Mutating an antibody Fv against a lactococcin 972 family bacteriocin

The target was a lactococcin 972 family bacteriocin from Alloscardovia omnicolens, possibly a single domain of it.

Target sequence: MLISLIPISSASAAEAWPNEGGHWIYGAIFPQAYSNYYHANRCHGSTVAASNKRLRTVDIAPGKWAEAHIWWYEGTAQYYYRVC

Starting Fv, numbered sequentially along each chain: VH: EVQLVESGGGLVQPDGSLRLSCAVSGYSFRRPFNMNWIRQAPGKGLEWVASVFGFTTKNYNPSVKGRITISRDDSKNTFYLQMNSLRAEDTAVYYCARPGIYPGDDDDEVWGQGTLVTVSS VL: DIQLTQSPSSLSASVGDRVTITCRASQSVNEDGIDVINWYQQKPGKAPKLLIYAASRLQSGVPSRFSGSGSGTDFTLTISSLQPEDFATYYCQQLSEDYNTFGQGTKVEIK

Modelled complex:
Amino acid sequence: MLISLIPISSASAAEAWPNEGGHWIYGAIFPQAYSNYYHANRCHGSTVAASNKRLRTVDIAPGKWAEAHIWWYEGTAQYYYRVC
Amino acid sequence: EVQLVESGGGLVQPDGSLRLSCAVSGYSFRRPFNMNWIRQAPGKGLEWVASVFGFTTKNYNPSVKGRITISRDDSKNTFYLQMNSLRAEDTAVYYCARPGIYPGDDDDEVWGQGTLVTVSS
Amino acid sequence: DIQLTQSPSSLSASVGDRVTITCRASQSVNEDGIDVINWYQQKPGKAPKLLIYAASRLQSGVPSRFSGSGSGTDFTLTISSLQPEDFATYYCQQLSEDYNTFGQGTKVEIK
Repeated sequence: MLISLIPISSASAAEAWPNEGGHWIYGAIFPQAYSNYYHANRCHGSTVAASNKRLRTVDIAPGKWAEAHIWWYEGTAQYYYRVC
Repeated sequence: EVQLVESGGGLVQPDGSLRLSCAVSGYSFRRPFNMNWIRQAPGKGLEWVASVFGFTTKNYNPSVKGRITISRDDSKNTFYLQMNSLRAEDTAVYYCARPGIYPGDDDDEVWGQGTLVTVSS
Repeated sequence: DIQLTQSPSSLSASVGDRVTITCRASQSVNEDGIDVINWYQQKPGKAPKLLIYAASRLQSGVPSRFSGSGSGTDFTLTISSLQPEDFATYYCQQLSEDYNTFGQGTKVEIK
């Protein structure tokens, strides 16, 4: 399951606690854009994408951060989290 | 405003150890932070030492890998550079720096003032 | 490893001169359409300051007399009209997730 959101201004960062649980931290500090998702109890993952680059994590075990980041991206980055 | 302050430099004997600190203010470590350790020997150019990206990603210059490690203490908003088996070639001013490359106006390129490490007998 | 070689190692110029500094990479620094070469200025006793990023993009607050150009392996920093405050050492840098390499520097002296 994948939920896409986030208009992004330049060097911004955001934090959320999704309805599926866990802790989602995402945003950009150019040249890096990131999507990091922690879930204590469920398999999970994250994704960050831009016009020239995309990284989707493999499935991450409970109790660990799923960390996705891209460098030197173009355009507006988009951020996703998922549970398995 | 993000600010970086290095400390922990000083005189150390060859094969000794030293821990440098980079205290961060104006930014929460609950969020990802990109930080570089960069050094400059007296009269020489800049040399990258190590980086941390996000929460867990760390990269090291091959010339120092195995002798130098980065760590962080989120409760103190501080990064550490542990330096072991020090050599004369490690004598330098050590900077911590947040790369802030973008057209935005939050002044996000930040360098500390530097801390001097001198390795001599 | 990516190595960056700057030319010249030092130069002297007068106020008002056009100054050109080159940086050559041992291999391409293009990442998915972006040349990841930055330029820094360092004045004596101070930390370096970013001037140019991604080969040609001017950092906020940097005077427009500074410009960057080039692609692939060959890059240039240009100061269109040298000012007294431009006395400094200039470094090119390749910055990627895996590598962070500086050139050896170019010292610019004002006559």

Every structure here, and every gain, loss or lack of change in binding, is a computed estimate rather than a measurement.

1. VH P32→A and Y102→G, with VL E31→Y, were predicted to improve binding. The shortened VH residues lost their packing, position 32 on target I25 and Y34 and position 102 on target S10 and F30. In CDR-L1, a salt bridge to target K53 gave way to aromatic packing on target Y73. The Fv shifted, and the backbone of VH F55 and T56 gained hydrogen bonds to target E67, so the benefit may have come from reseating. This design became the parent.

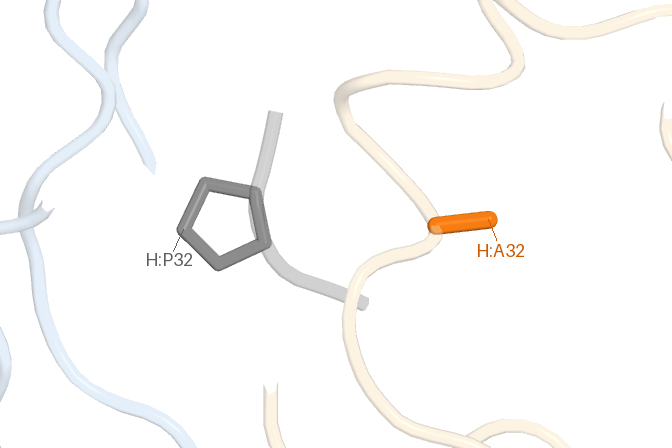
VH P32→A, old binder overlaid on the new pose, with the old side chain gray, the new one orange and no target residue (blue in close-ups) near enough to draw. Throughout, dashed lines are the polar contacts of just the one model drawn; only those that persist from model to model count as bonds in the text.

2. Predicted affinity increased with VH F53→L, F55→P and G102→L. In CDR-H2, L53 gave up packing on target Q32, while P55 kept target W65 and traded a backbone hydrogen bond to target E67 for packing on it and target N36. In CDR-H3, L102 placed a hydrophobic side chain against target F30 and Y73. The pose moved again, adding a backbone-to-backbone hydrogen bond between VH G100 and target F30. All three mutations were carried forward.

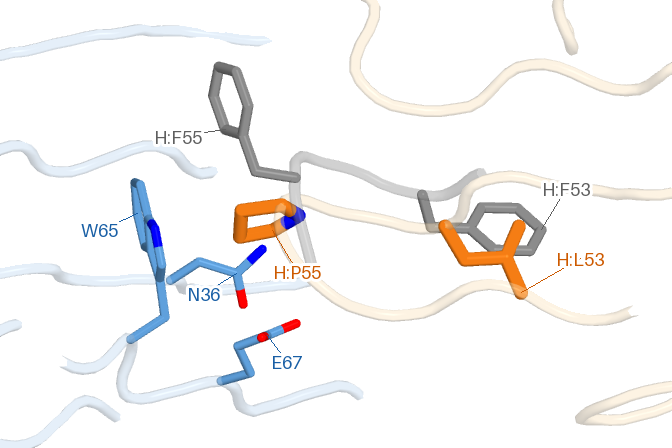
VH F55→P and F53→L with target N36, W65 and E67, old binder overlaid on the new pose.

3. VH R31→G and G100→M were computed to be favorable. Arginine and glycine alike only grazed the target around A13 and E15. M100 kept the backbone hydrogen bond to target F30 and added packing on that residue, a plausible source of the gain, since flexible, nonpolar methionine suits an aromatic neighbor. The pair joined the parent.

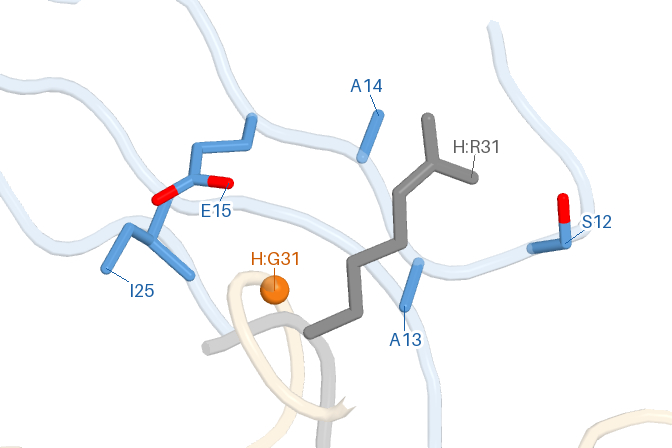
VH R31→G beside target A13, E15 and I25.

4. With VH P55→S and VL I34→W and S96→M, the Fv was far less likely to bind, by the model. In the parent, P55 had lain against target N36, W65 and E67, I34 against target W71 and Y73, and S96 at the edge of target W71. The mutant could not be placed reliably, so its contacts offered no explanation. The parent stayed.

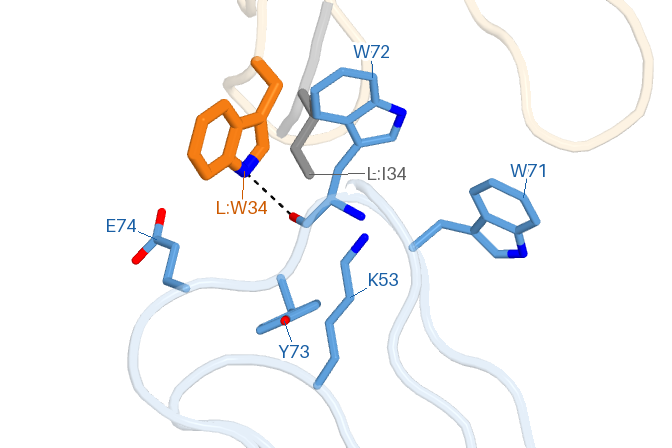
VL I34→W with target W71, W72 and Y73.

5. VH T56→S, with VL A54→T and S96→I, left predicted affinity about the same. Serine kept both hydrogen bonds to target E67 but, lacking the methyl group, lost target W65. VL T54 held target F30 and released target Y73, and I96 found no steady partner. New contacts between VH L53 and target Q32 may have offset these losses. None of the mutations was kept.

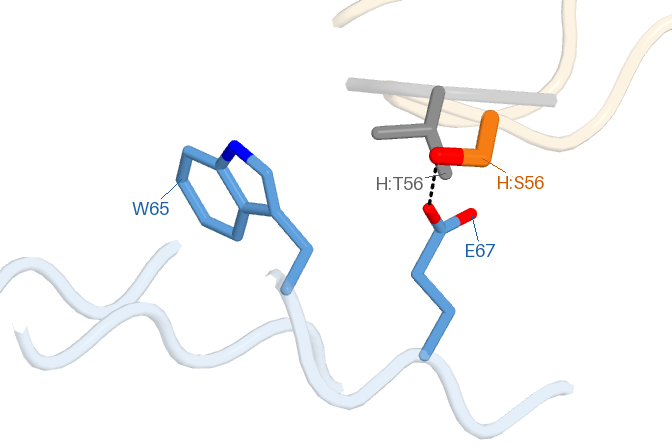
VH T56→S beside target W65 and E67.

6. VH G31→W and VL I34→W and N38→F were expected to reduce affinity. VH W31 made no lasting contact. Both new CDR-L1 rings packed on target F30 and W72, and VL W34 hydrogen-bonded to the backbone of target W72 and Y73. However, the pose shifted, pulling VL Y31 off target W71 and VH L102 off target Y73. The added bulk seemed to displace existing packing, and the design was dropped.

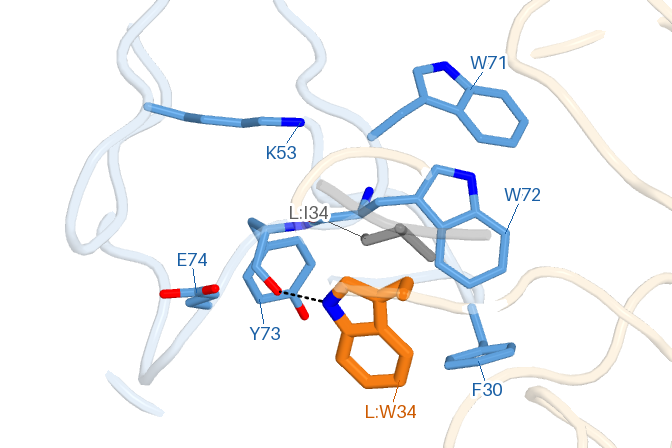
VL I34→W among target F30, W71, W72 and Y73.

7. VH P55→Y and I101→F, with VL D32→P, were predicted to impair binding. Y55 kept target W65 and made a backbone hydrogen bond to target E67 but lost target N36, while F101 gained target I29 in a shifted pose. Proline, with neither a charge nor a backbone NH, replaced none of D32's contacts: a salt bridge and backbone hydrogen bond to target K53, and packing on K53 and W71. That loss probably contributed. The parent was retained.

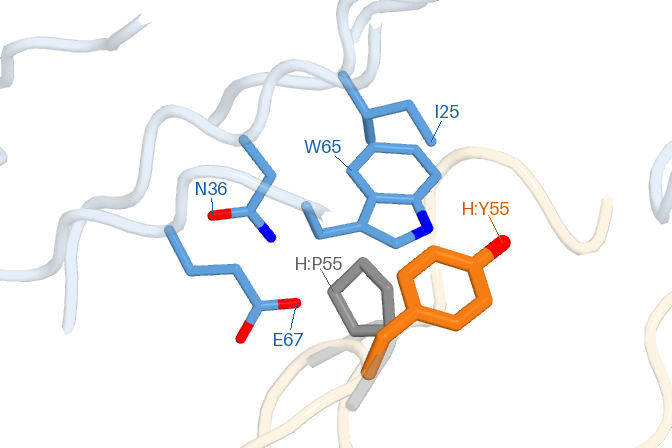
VH P55→Y near target N36, W65 and E67.

8. VH F33→I, N34→Y and P55→Y were computed to be unfavorable and were discarded. In CDR-H1, position 33 moved from target I25 to target Y34, while position 34 stayed on target I29. Y55 again lost target N36, and its neighbor VH T56 left target W65. The recurrence suggested that compact proline seated CDR-H2 better than tyrosine did.

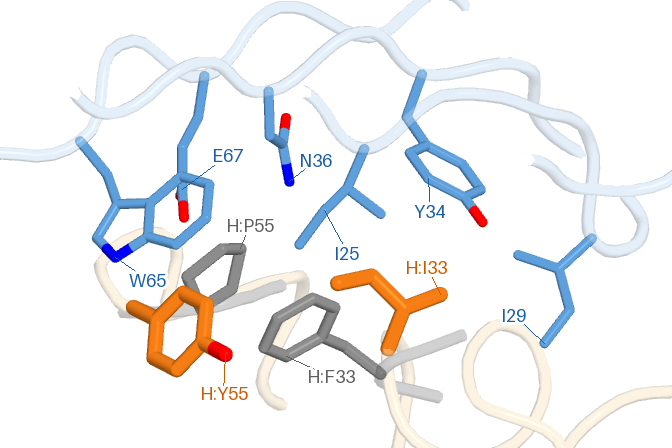
VH P55→Y and F33→I with target I25, Y34, W65 and E67.

9. Predicted affinity decreased sharply with VH R30→A and VL Y53→D and A54→V. A30 exchanged the salt bridge to target E15 for packing on target A13. V54 preserved alanine's contacts with target F30 and Y73, whereas D53, a framework residue, kept only F30. A carboxylate against that nonpolar ring was a plausible penalty, though it was not tested alone. The parent stood.

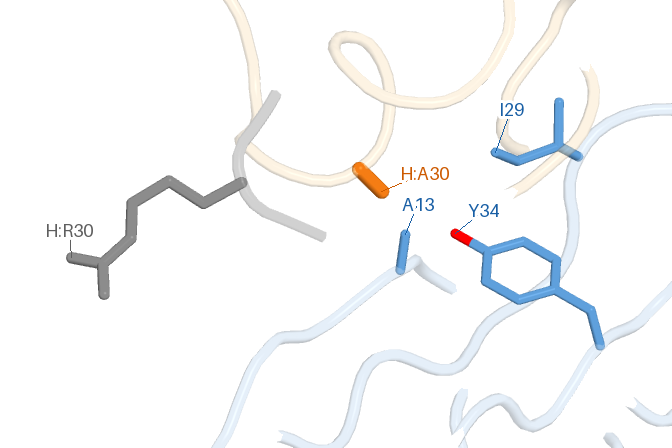
VH R30→A with target A13, I29 and Y34, old binder overlaid on the new pose.

10. VH G54→E, with VL Y53→N and S96→N, was predicted to impair binding severely. VH 54 and VL 96 remained marginal contacts, although VH F33 slipped off target I25. Like aspartate, N53 reached target F30 but not Y73, and VL R57 again lost a hydrogen bond to target Y73. I inferred that a small polar residue, even uncharged, was a poor substitute for tyrosine in this aromatic patch. Nothing was carried forward.

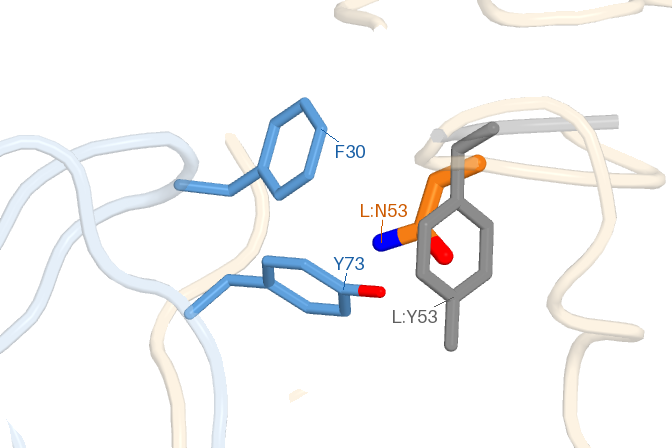
VL Y53→N beside target F30 and Y73.

11. VH G31→R, P55→F and L102→Y, all reversions to the starting residues, were expected to reduce affinity greatly. R31 only brushed target S12 and A13. F55 packed on target H23, I25 and W65, leaving N36 and E67, and Y102 moved from target Y73 to G75. The larger rings apparently fitted less well than proline and leucine, which stayed in the parent.

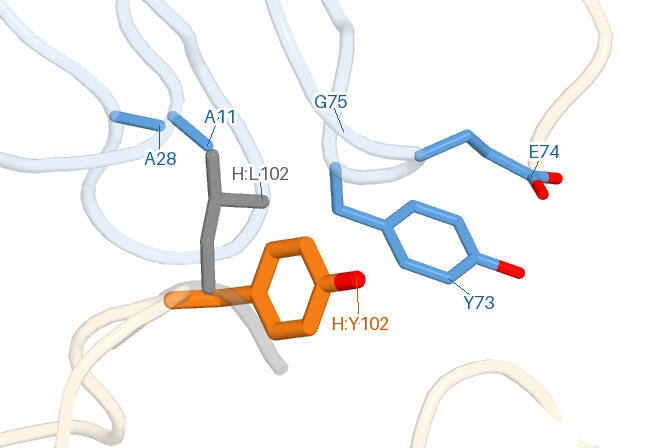
VH L102→Y near target A28, Y73 and G75.

12. VH F33→A and D107→S, with VL Y99→T, were computed to be roughly neutral. The latter two positions had no steady target contact before or after. A33 lost the packing on target I25 and merely skimmed target I29, suggesting that the phenylalanine contact was dispensable. The parent was unchanged.

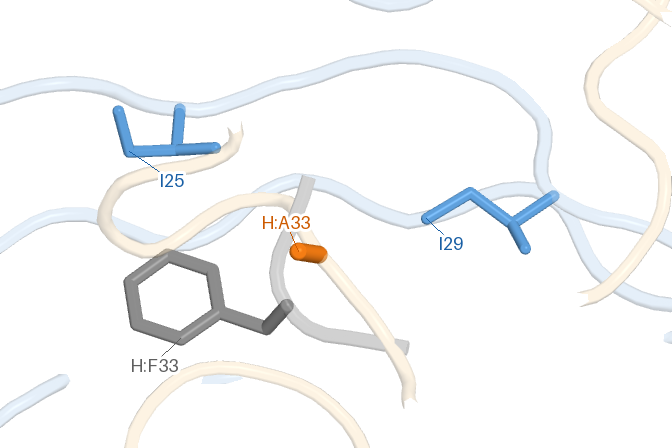
VH F33→A with target I25 and I29.

13. With VH R30→L, N34→L and I101→L, the Fv was about as likely to bind, by the model. L30 replaced the salt bridge to target E15 with packing. L34 added target W71 to its contact with I29, and L101 packed on target I29 and formed a backbone hydrogen bond with target F30. Lost packing elsewhere, including VH L102 on target Y73, may have canceled these gains. The leucines were not adopted.

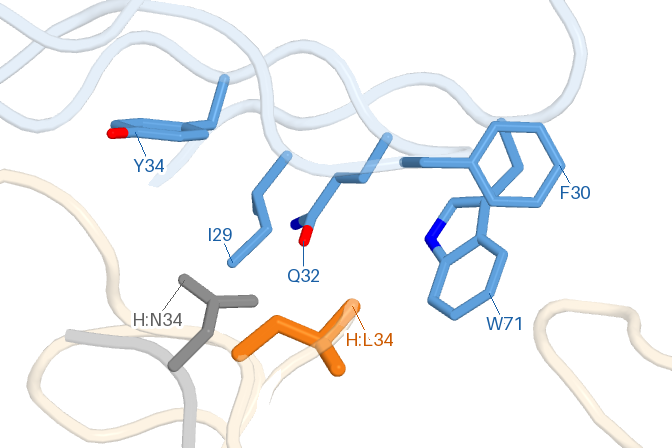
VH N34→L near target I29, Q32 and W71.

14. Predicted affinity decreased with VH R30→H and VL S96→T and E97→F. H30 left target E15 for A13 and A14, and T96, like serine, scarcely reached target W71. In CDR-L3, F97 packed on target Q32 and H69 but lost target W71 and could not make glutamate's hydrogen bond to H69. This site probably preferred a polar partner, and the design was set aside.

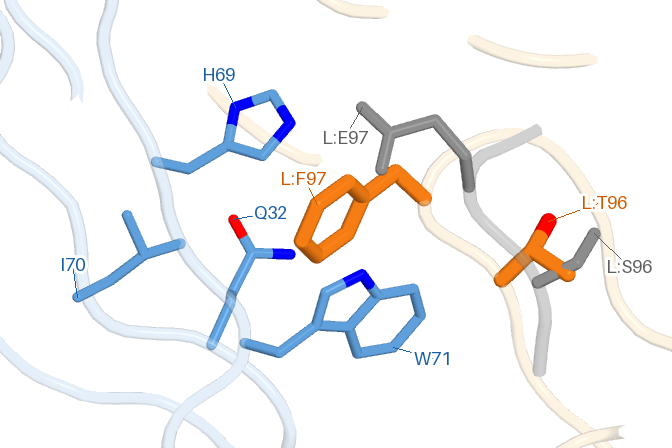
VL E97→F and S96→T with target Q32, H69 and W71.

15. VH P55→V and T57→R, with VL V36→Y, were computed to be unfavorable. V55 retained only target W65, and R57 traded a hydrogen bond to target E67 for bonds to target Q32 and H69. VL Y36 kept valine's packing on target F30, P31 and W71 and bonded to the target W72 backbone, but nearby VL D32 lost target W71. The new hydrogen bonds seemingly did not repay the disturbed fit, so the parent stayed.

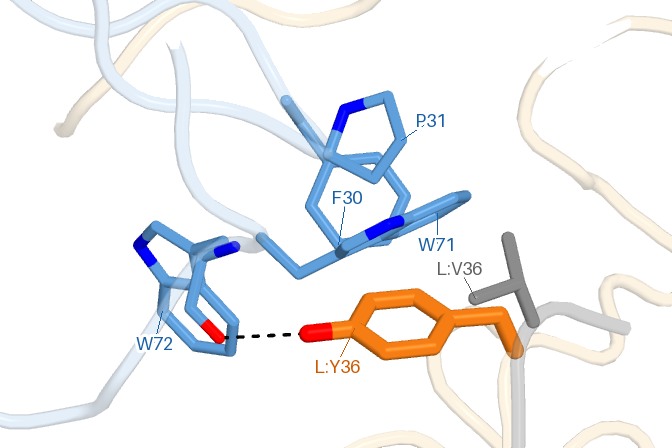
VL V36→Y among target F30, P31, W71 and W72.

16. VH R30→S, P103→D and D106→G were expected to enhance affinity. S30 abandoned the salt bridge to target E15, and position 106 remained out of contact. Whereas P103 had only grazed target Y73, D103 lay against target S12, G27 and A28 and hydrogen-bonded to target Y79 and the A28 backbone. The backbone of VH G104 also bonded to target T76. This polar anchoring of CDR-H3 was the likeliest source of the gain, and the design became the parent.

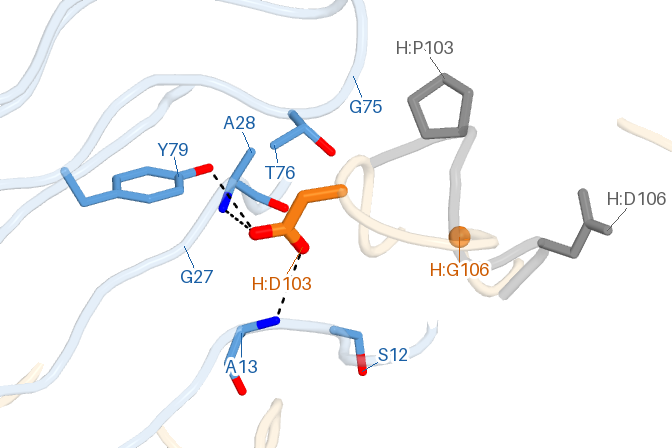
VH P103→D with target S12, G27, A28 and Y79, old binder overlaid on the new pose.

17. VH I101→Y and VL V36→F were predicted to impair binding greatly. Y101 kept target S12 and added I29. F36 held target P31 and W71 but exchanged F30 for W72, and VH L102 lost target G75. Crowding by the two rings was possible, but these modest contact changes did not explain so large a drop. Both mutations were rejected.

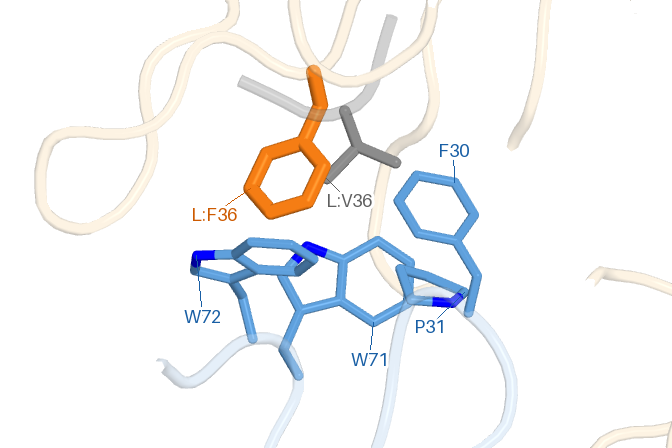
VL V36→F among target F30, P31, W71 and W72.

Design 16 was the best overall, with a confidently modelled interface and far better predicted binding than the start. It carried VH R30→S, R31→G, P32→A, F53→L, F55→P, G100→M, Y102→L, P103→D and D106→G, and VL E31→Y.

Final sequence: VH: EVQLVESGGGLVQPDGSLRLSCAVSGYSFSGAFNMNWIRQAPGKGLEWVASVLGPTTKNYNPSVKGRITISRDDSKNTFYLQMNSLRAEDTAVYYCARPMILDGDGDDEVWGQGTLVTVSS VL: DIQLTQSPSSLSASVGDRVTITCRASQSVNYDGIDVINWYQQKPGKAPKLLIYAASRLQSGVPSRFSGSGSGTDFTLTISSLQPEDFATYYCQQLSEDYNTFGQGTKVEIK

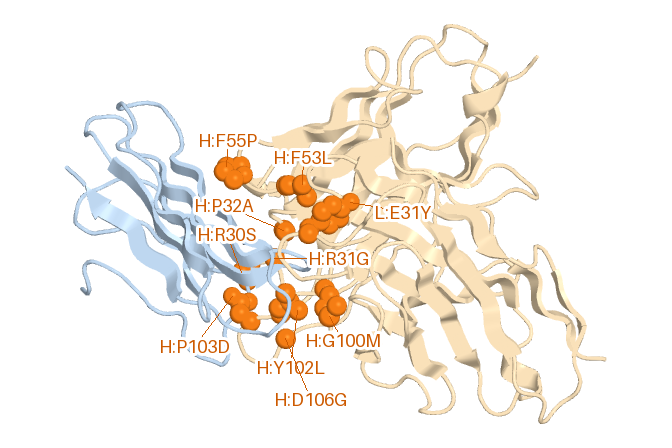
The final complex, with the target pale blue, the binder pale orange and side chains that differ from the start as orange spheres.

Because mutations always came in groups, the preferences at single positions were inferences. The predictions favored covering target F30, W71 and Y73 with moderately sized nonpolar residues at VH L102 and VL I34 and V36, flanked by tyrosines at VL 31 and 53. They favored a CDR-H3 whose backbone, at M100 and L102, bonded to target F30 and A28, with a short carboxylate at VH 103 reaching target Y79. Around this core, they favored proline at VH 55 against target N36 and W65, a small hydroxyl residue at VH 56 for target E67, and acids at VL 32 for target K53 and VL 97 for target Q32 and H69. The salt bridge to target E15 appeared dispensable.

The changes to avoid, going by the predictions, were replacing VH P55, putting small polar residues at VL 53, and introducing aromatic rings at VH 101 or VL 34 and 36, even where they added contacts.